# Nanobody variants against a DUF3630 family protein

The target is a DUF3630 family protein from Salinimonas, and the binder is a nanobody, with residues numbered sequentially along each chain.

Target sequence: MQQLTRTAIQQALIRHDEVIVLSLALPETPLKAQQLTQALTKHFALIPGDADWGADRYQVALNTSGNNNELRCILCVEWLCEAIWLEPTGTTTIESLWQALTEEAPHNN

Starting nanobody, the first reference: DVQLVESGGGLVQPGGSLRLSCAASGDISNAFAVGWYRQAPGKQRELVATIFSEDLTLYADSVKGRFTISRDNAKNTVYLQMNSLRPEDTAVYYCNAKFFRRGGRIKSYWGQGTLVTVSS

Predicted starting complex, target first:
């Protein structure tokens, strides 16, 4: 499996109402779902919470740590309906989540 | 409720083309994803193509370059243009539309399917 780049993730983002849909292939295994999580945390400086595994759903909170603007969201993968999306949580707005995810990468990354 | 009806299936020789249509009885303009799946006898259903709300598309590797998904929101219809058909494309093709509902739930609607047979 090819590792996802920041650019590949950014090109897959679709803002739909109050969520951000990821137009990526559905991860077929728990390992691939964890790899998607790791790519998001790596490229956007997020800290993952504990993974929550349901029968047909994977969820994990992704939050910033120590940054000026707090960002909180949940990554959701749903196998029954075959969808991947991010939901803002807490005080995070969809606008602030979108801006953070569509920013140009820092040069000192 | 949304009802989806597929049409355009049939028998075609290898190398041929077919255009599938999916007519919806309810408004699908708010669906975050509309797409085509297929199921060959004895196999699991697989994604063929999806079109998302901003007209971004996702294709299975096996159909890239040969199939094109499109939609016409005014006609409430989604199309799958299938070119360079191969025997392994033989399957029942299903239309699917996905909506977000309150409470973080997804509602998915399926058509009844249309049979595509690729055989000499």
């Amino acid at each position: 499996m090819q590792q996802l780049t920041r650019t590949a993730i950014q090109q897959a983002l679709i803002r739909h109402d109050e969520v951000i849909v990821l137009s990526l292939a559905l991860p077929e295994t728990p390992l691939k779902a964890q790899q998607l999580t790791q790519a998001l945390t790596k490229h956007f400086a997020l800290i993952p919470g504990d993974a929550d595994w349901g029968a047909d759903r994977y969820q994990v909170a992704l939050n910033t740590s120590g940054n000026n603007n707090e960002l909180r969201c949940i990554l959701c993968v749903e196998w029954l309906c075959e969808a991947i999306w991010l939901e803002p949580t807490g005080t995070t707005t969809i606008e602030s989540l979108w801006q953070a995810l569509t920013e140009e990468a820092p040069h000192n990354n | 409720d949304v009802q989806l009806v597929e049409s355009g299936g049939g028998l075609v020789q290898p190398g041929g083309s077919l255009r599938l249509s999916c007519a919806a009885s309810g408004d699908i303009s708010n669906a975050f994803a509309v797409g085509w799946y297929r199921q060959a006898p004895g196999k699991q259903r697989e994604l063929v193509a999806t079109i998302f709300s901003e007209d971004l598309t996702l294709y299975a590797d096996s159909v890239k370059g040969r199939f094109t998904i499109s939609r016409d929101n005014a006609k409430n219809t989604v199309y799958l243009q299938m070119n360079s058909l191969r025997p392994e494309d033989t399957a029942v093709y299903y239309c699917n539309a996905k909506f977000f509902r309150r409470g973080g739930r997804i509602k998915s609607y399926w058509g009844q399917g249309t049979l595509v047979t690729v055989s000499s």

Structures and outcomes alike are computed, not measured: each effect below comes from a predicted structure and how its binding interface scores.

1. As far as binding the target goes, the combined replacement F52Q, L56E, L58W and F100V is predicted to be strongly detrimental. In the reference, three of these residues sit in CDR2: F52 lies against the target's I14, V21 and S23, L56 against I14, and L58 against L24. F100, in CDR3, covers H16, V19, V21 and W85. The variant has no reliably predicted placement, so its new contacts cannot be read. Putting polar Q52 and charged E56 beside nonpolar I14 is a likely problem, but the four effects cannot be separated. The starting design remains the reference.

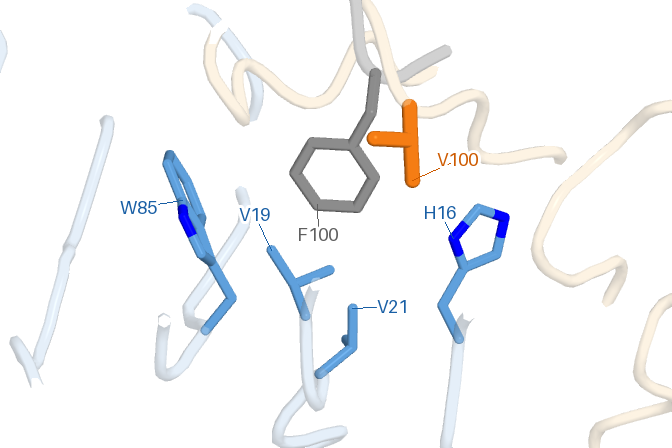
Close-up of F100V, with the old side chain in gray, the new one in orange and target residues H16, V19, V21 and W85 in blue. In every panel, a dashed line is a polar contact in that particular model; the text follows the consensus of the predictions, so the two can differ.

2. Entry for A31Q. Predicted outcome: large loss of affinity. A31 is a small CDR1 residue that only grazes the target's H16. With glutamine there, the model no longer settles on a dependable binding position. Glutamine is bulkier and more polar, which may disturb this edge of the interface, but so slight a starting contact does not explain so large a drop. A31 stays.

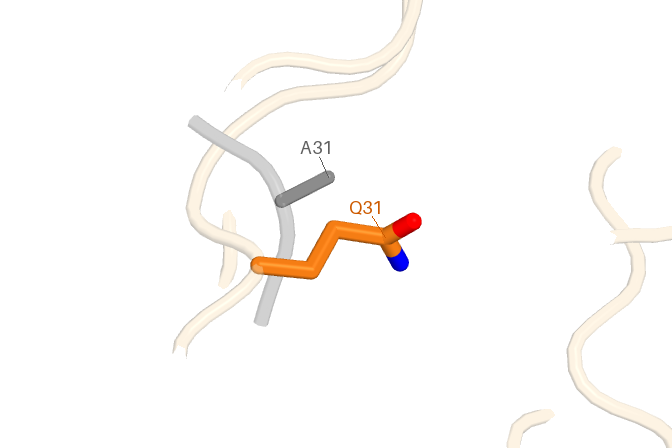
Close-up of A31Q, where no target residue is close enough to be drawn.

3. Think of F52P, S53F, L56F and K98P together as a predicted downgrade to binding, and a large one. Before the change, F52 and L56 rest on the target's I14, S53 hydrogen-bonds to H16, and K98 in CDR3 lies against C81 and E82. None of the replacements has a trustworthy modelled contact. K98P removes a positive charge from beside negative E82, a plausible cost, though the variant cannot show which change matters most. The reference is unchanged.

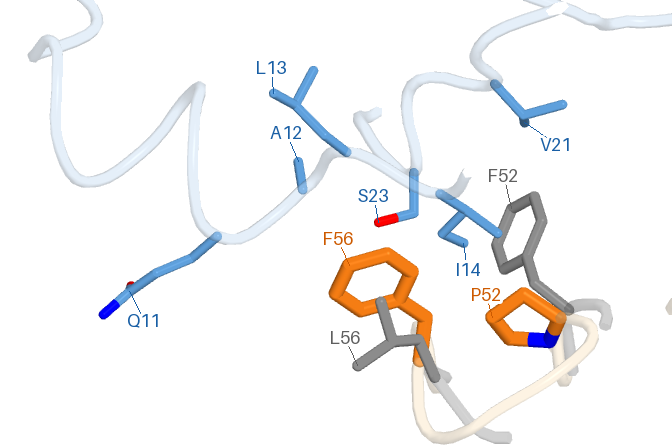
Close-up of F52P and L56F, laid onto the earlier design's pose, with target residues Q11, A12, L13, I14, V21 and S23.

4. As far as binding the target goes, F52M is predicted to be strongly detrimental. This variant tests position 52 alone. F52 covers the target's I14, V21 and S23; with methionine, the predicted complex loses its definition. Methionine is nonpolar too, so the missing aromatic ring is the likelier reason. F52 is kept.

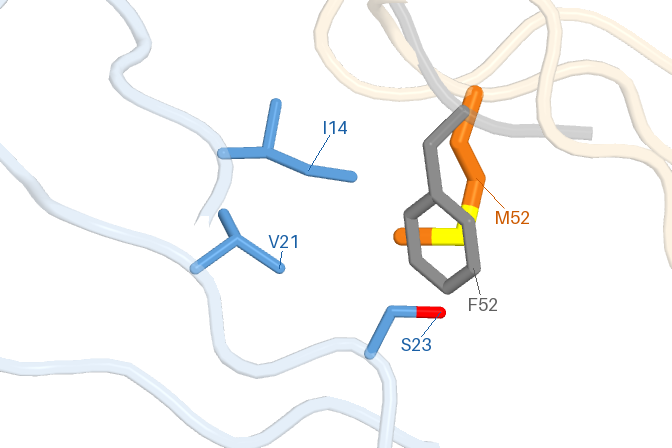
Close-up of F52M, with target residues I14, V21 and S23.

5. Entry for S53T. Predicted outcome: no real change in affinity. S53, in CDR2, hydrogen-bonds to the target's H16. T53 loses that bond and makes only light contact with I14 and H16. The extra touch on I14 may offset the lost bond, or the bond may be worth little here. The reference keeps serine.

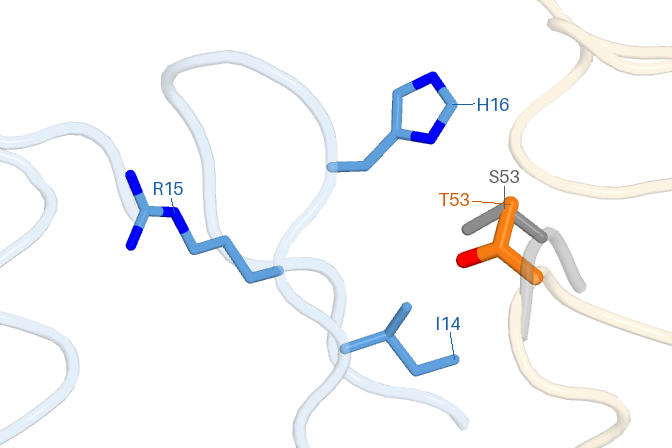
Close-up of S53T, with target residues I14, R15 and H16.

6. Think of N30Q, F32L, K98R and G104D together as a predicted downgrade to binding, again a large one. In the reference, the backbones of N30 and G104 hydrogen-bond to the target's H16 and R57, F32 lies on H16, V21 and A83, and K98 contacts C81 and E82. The variant's own contacts are too uncertain to interpret. K98R at least preserves the positive charge, while F32L gives up an aromatic ring; that loss may contribute, but the blame cannot be divided. All four original residues remain.

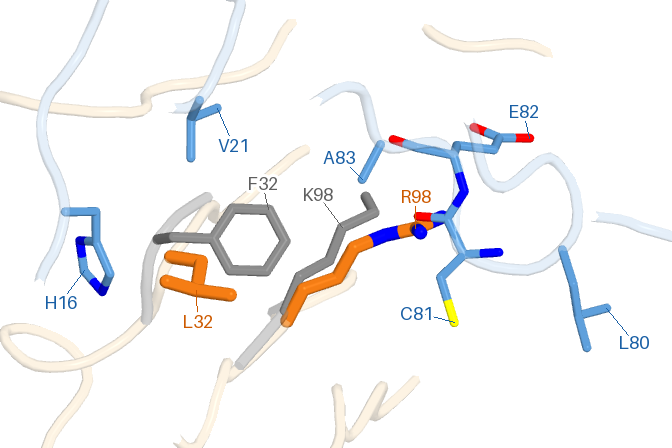
Close-up of F32L and K98R, laid onto the earlier design's pose, with target residues H16, V21, L80, C81, E82 and A83.

7. As far as binding the target goes, F32Y is predicted to be strongly detrimental. F32, in CDR1, sits against the target's H16, V21 and A83. Tyrosine keeps the ring but adds a polar hydroxyl, and the model finds no secure placement for the complex. The likely reason is that this polar group suits the nonpolar surface of V21 and A83 poorly. Phenylalanine stays in the reference.

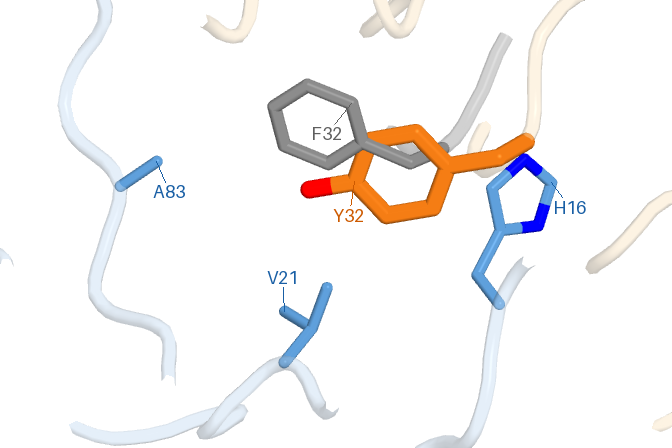
Close-up of F32Y, with target residues H16, V21 and A83.

8. Entry for F52H. Predicted outcome: large loss of affinity. Here position 52 receives a ring that is smaller and more polar than phenylalanine's. The old contacts with the target's I14, V21 and S23 have no dependable counterpart in the variant. Since histidine is aromatic, a ring alone seems not to be enough; its polarity is a plausible drawback beside I14 and V21. The reference still carries F52.

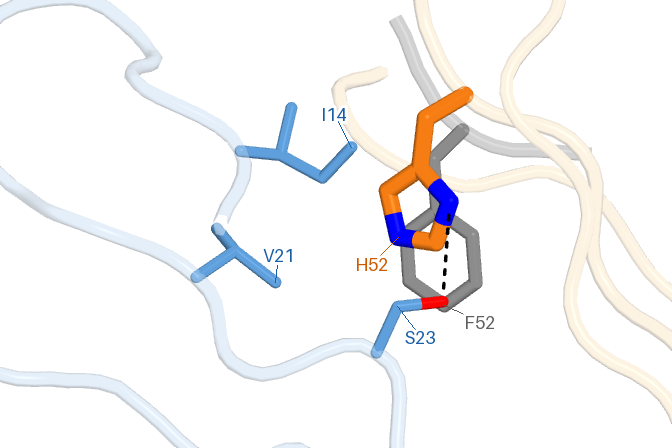
Close-up of F52H, with target residues I14, V21 and S23.

9. Think of L56N as a predicted upgrade to binding, and a large one. L56, in CDR2, touches only the target's I14. N56 keeps that contact, and its side chain adds a hydrogen bond to the backbone of Q11. The added polar contact, made without giving up I14, is the likely source of the gain. L56N is carried forward, and the design containing it becomes the reference.

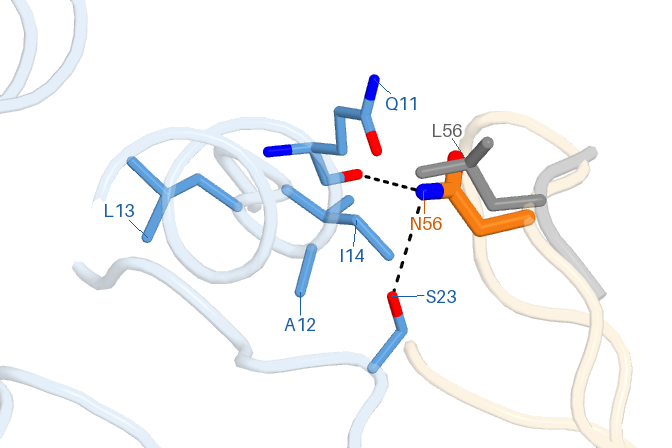
Close-up of L56N, with target residues Q11, A12, L13, I14 and S23.

10. As far as binding the target goes, S108Q is predicted to be beneficial. S108, late in CDR3, only skims the target's C81. The longer Q108 rests properly on C81, and its side chain hydrogen-bonds to the backbone of L80. Greater reach combined with a polar end probably explains the improvement. S108Q joins L56N in the new reference.

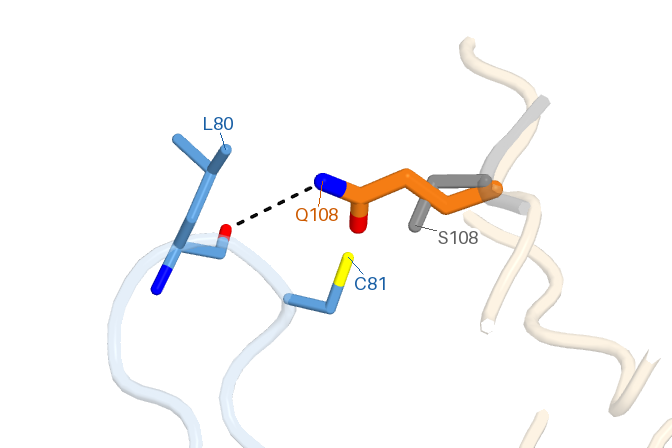
Close-up of S108Q, with target residues L80 and C81.

11. Entry for I106V. Predicted outcome: loss of affinity. I106, in CDR3, lies against the target's C81 and W85. V106 keeps both contacts and adds E78. Elsewhere, K98 gains a hydrogen bond to the backbone of C81 but no longer lies against E82, and L58 leaves L24. Those losses may matter, but the contacts at position 106 do not themselves explain the decline. I106 stays.

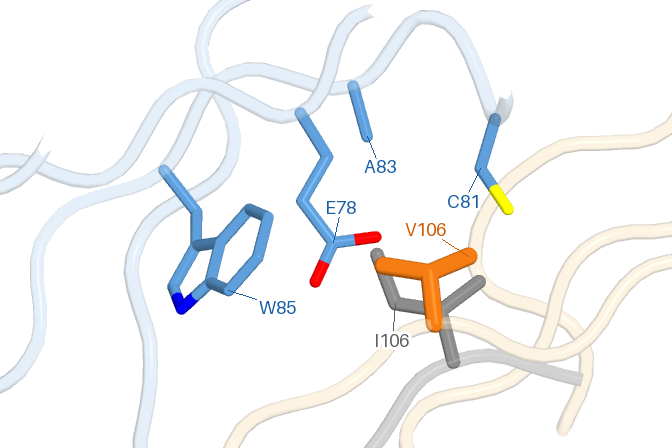
Close-up of I106V, with target residues E78, C81, A83 and W85.

12. Think of A31V, N56F, F100I and R101E together as a predicted downgrade to binding, and a large one. N56F removes the side chain that hydrogen-bonds to the backbone of the target's Q11, and F100I alters the residue covering H16, V19, V21 and W85. A31 only brushes H16, and R101 has no steady target contact. The variant lacks a credible modelled interface. Losing the polar group at 56 is one plausible cost, but the four changes are not tested separately. The reference is unaltered.

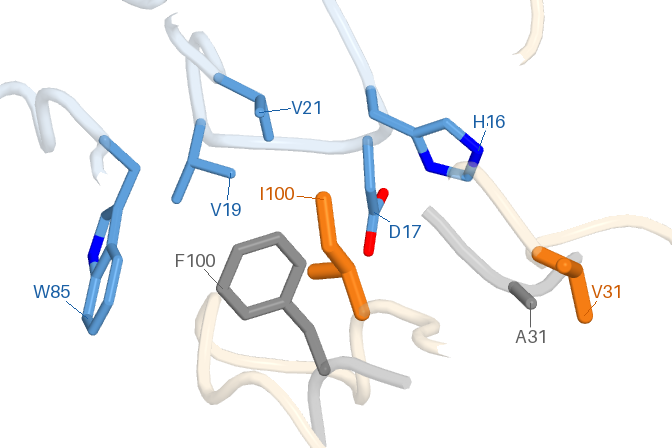
Close-up of F100I and A31V, with target residues H16, D17, V19, V21 and W85.

13. As far as binding the target goes, G104P is predicted to be neutral. In the current reference, G104 in CDR3 lightly touches the target's R57, W85 and E87. P104 still grazes W85 and E87 but leaves R57. With contacts this weak on both sides of the change, a small effect is unsurprising. The replacement is not carried forward at this point.

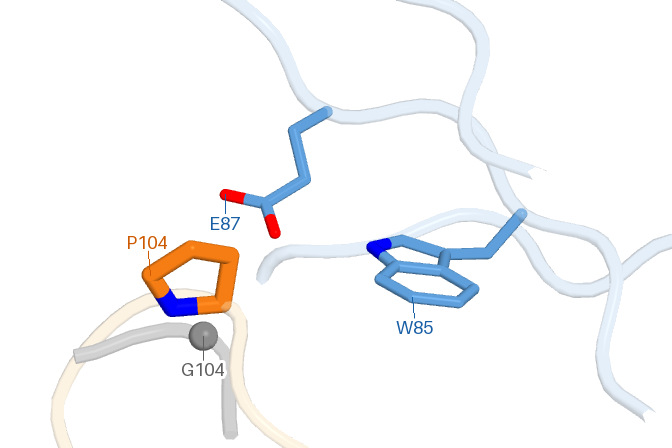
Close-up of G104P, with target residues W85 and E87.

14. Entry for G104L. Predicted outcome: no real change in affinity. L104 makes firmer contact than glycine, reaching the target's V19 and E87, and L58 gains A25. In return, F100 loses its contact with H16. These gains and losses may roughly cancel. The reference retains G104.

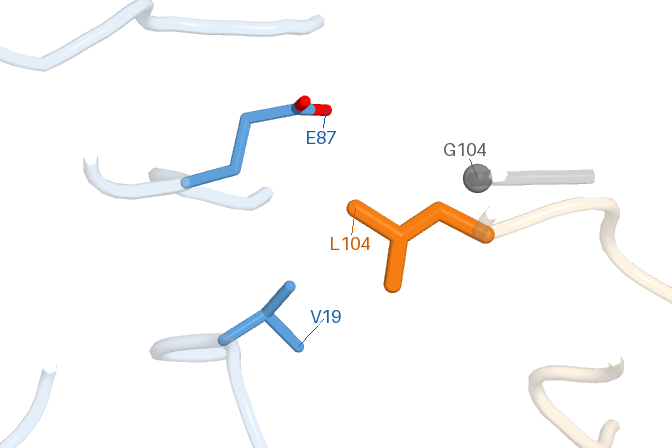
Close-up of G104L, with target residues V19 and E87.

15. Think of F52W, E54N, F100M and G104P together as a predicted upgrade to binding. W52 lies on the target's I14, S23 and L24, giving up V21. E54 touches I14; N54 keeps that contact and adds side-chain hydrogen bonds to S23 and the backbone of Q11. M100 keeps H16 and V19 but leaves V21 and W85, while P104 now rests on E18, V19 and E87. Nearby, N56 bonds to S23, L58 reaches A25, and the backbone of G103 bonds to E18. Against this, N30 and S53 lose their hydrogen bonds to H16, and F32 leaves H16. The new polar contacts may outweigh these losses. G104P alone was about neutral, but the other shares are unknown. All four replacements enter the reference.

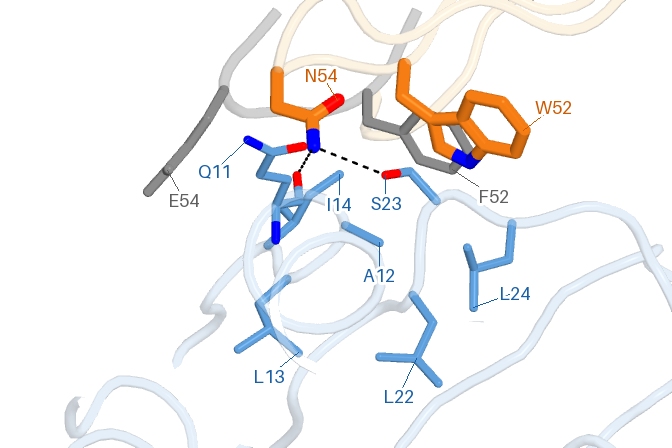
Close-up of F52W and E54N, with target residues Q11, A12, L13, I14, L22, S23 and L24.

16. As far as binding the target goes, I106L is predicted to be detrimental. L106 keeps the target's C81 and W85 and adds E78 and A83, while M100 gains W85. More contacts, yet a poorer prediction: the contacts do not explain it. Leucine is as nonpolar as isoleucine, so a difference in side-chain shape is a tentative reason. I106 remains.

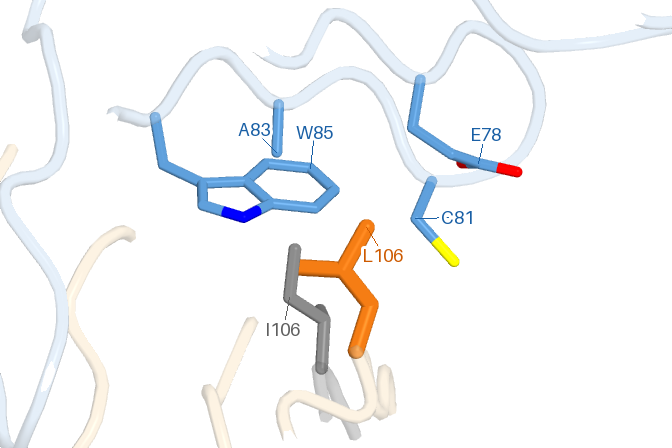
Close-up of I106L, with target residues E78, C81, A83 and W85.

17. Entry for W52T, N56F, G103K and I106F together. Predicted outcome: large loss of affinity. The reference has W52 on the target's I14, S23 and L24, N56 bonded to S23 and the backbone of Q11, the backbone of G103 bonded to E18, and I106 on C81 and W85. No reliable arrangement replaces these contacts. Losing the broad ring at 52 and the polar group at 56 could both hurt, but the variant cannot separate them. The reference stands.

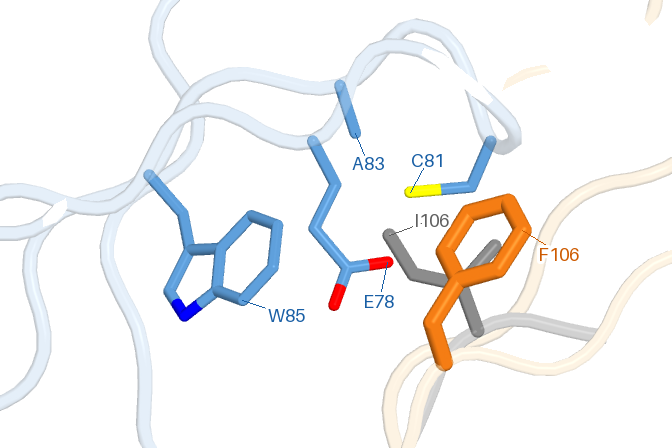
Close-up of I106F, with target residues E78, C81, A83 and W85.

The best design overall is therefore the one from variant 15. It carries L56N, S108Q, F52W, E54N, F100M and G104P, and is predicted to bind far better than the starting nanobody.

Final sequence: DVQLVESGGGLVQPGGSLRLSCAASGDISNAFAVGWYRQAPGKQRELVATIWSNDNTLYADSVKGRFTISRDNAKNTVYLQMNSLRPEDTAVYYCNAKFMRRGPRIKQYWGQGTLVTVSS

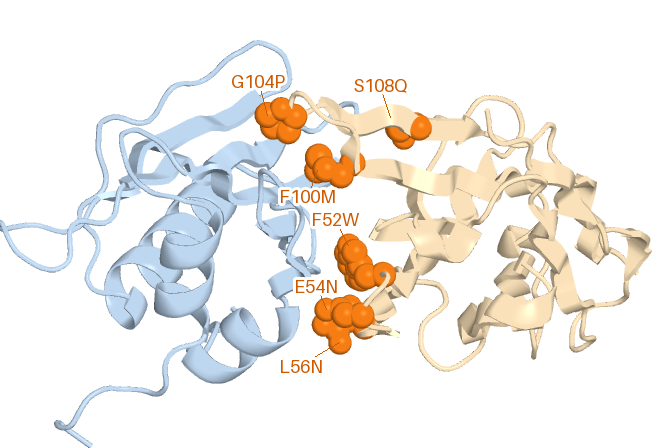
The whole final complex, with the target in pale blue, the binder in pale orange and the side chains that differ from the start as orange spheres.

What this target wants from a binder

The predictions favor a large, mostly nonpolar aromatic at binder position 52, against the target's I14 and S23. Phenylalanine serves and tryptophan appears in the best design, while methionine and histidine each fail alone. Position 32 favors phenylalanine on V21 and A83; tyrosine's hydroxyl is best avoided.

Around Q11 and S23, the predictions favor small polar side chains. Asparagine at 56 has clear support from a single replacement; asparagine at 54 is promising but was tested only in company. Glutamine at 108, beside C81, is also supported alone.

Isoleucine is favored at 106, since valine and leucine both do worse. Position 31 is best left as alanine. K98 suits the neighborhood of negative E82, though its replacements came only in groups. Position 100 accepts methionine in the best design, but its separate effect is unknown. Positions 53 and 104 look more forgiving: threonine at 53, and proline or leucine at 104, change little alone.

Contact counts are a poor guide by themselves, as I106L shows. The safer course is to keep the nonpolar core intact and add polar groups where the target's backbone or S23 can meet them.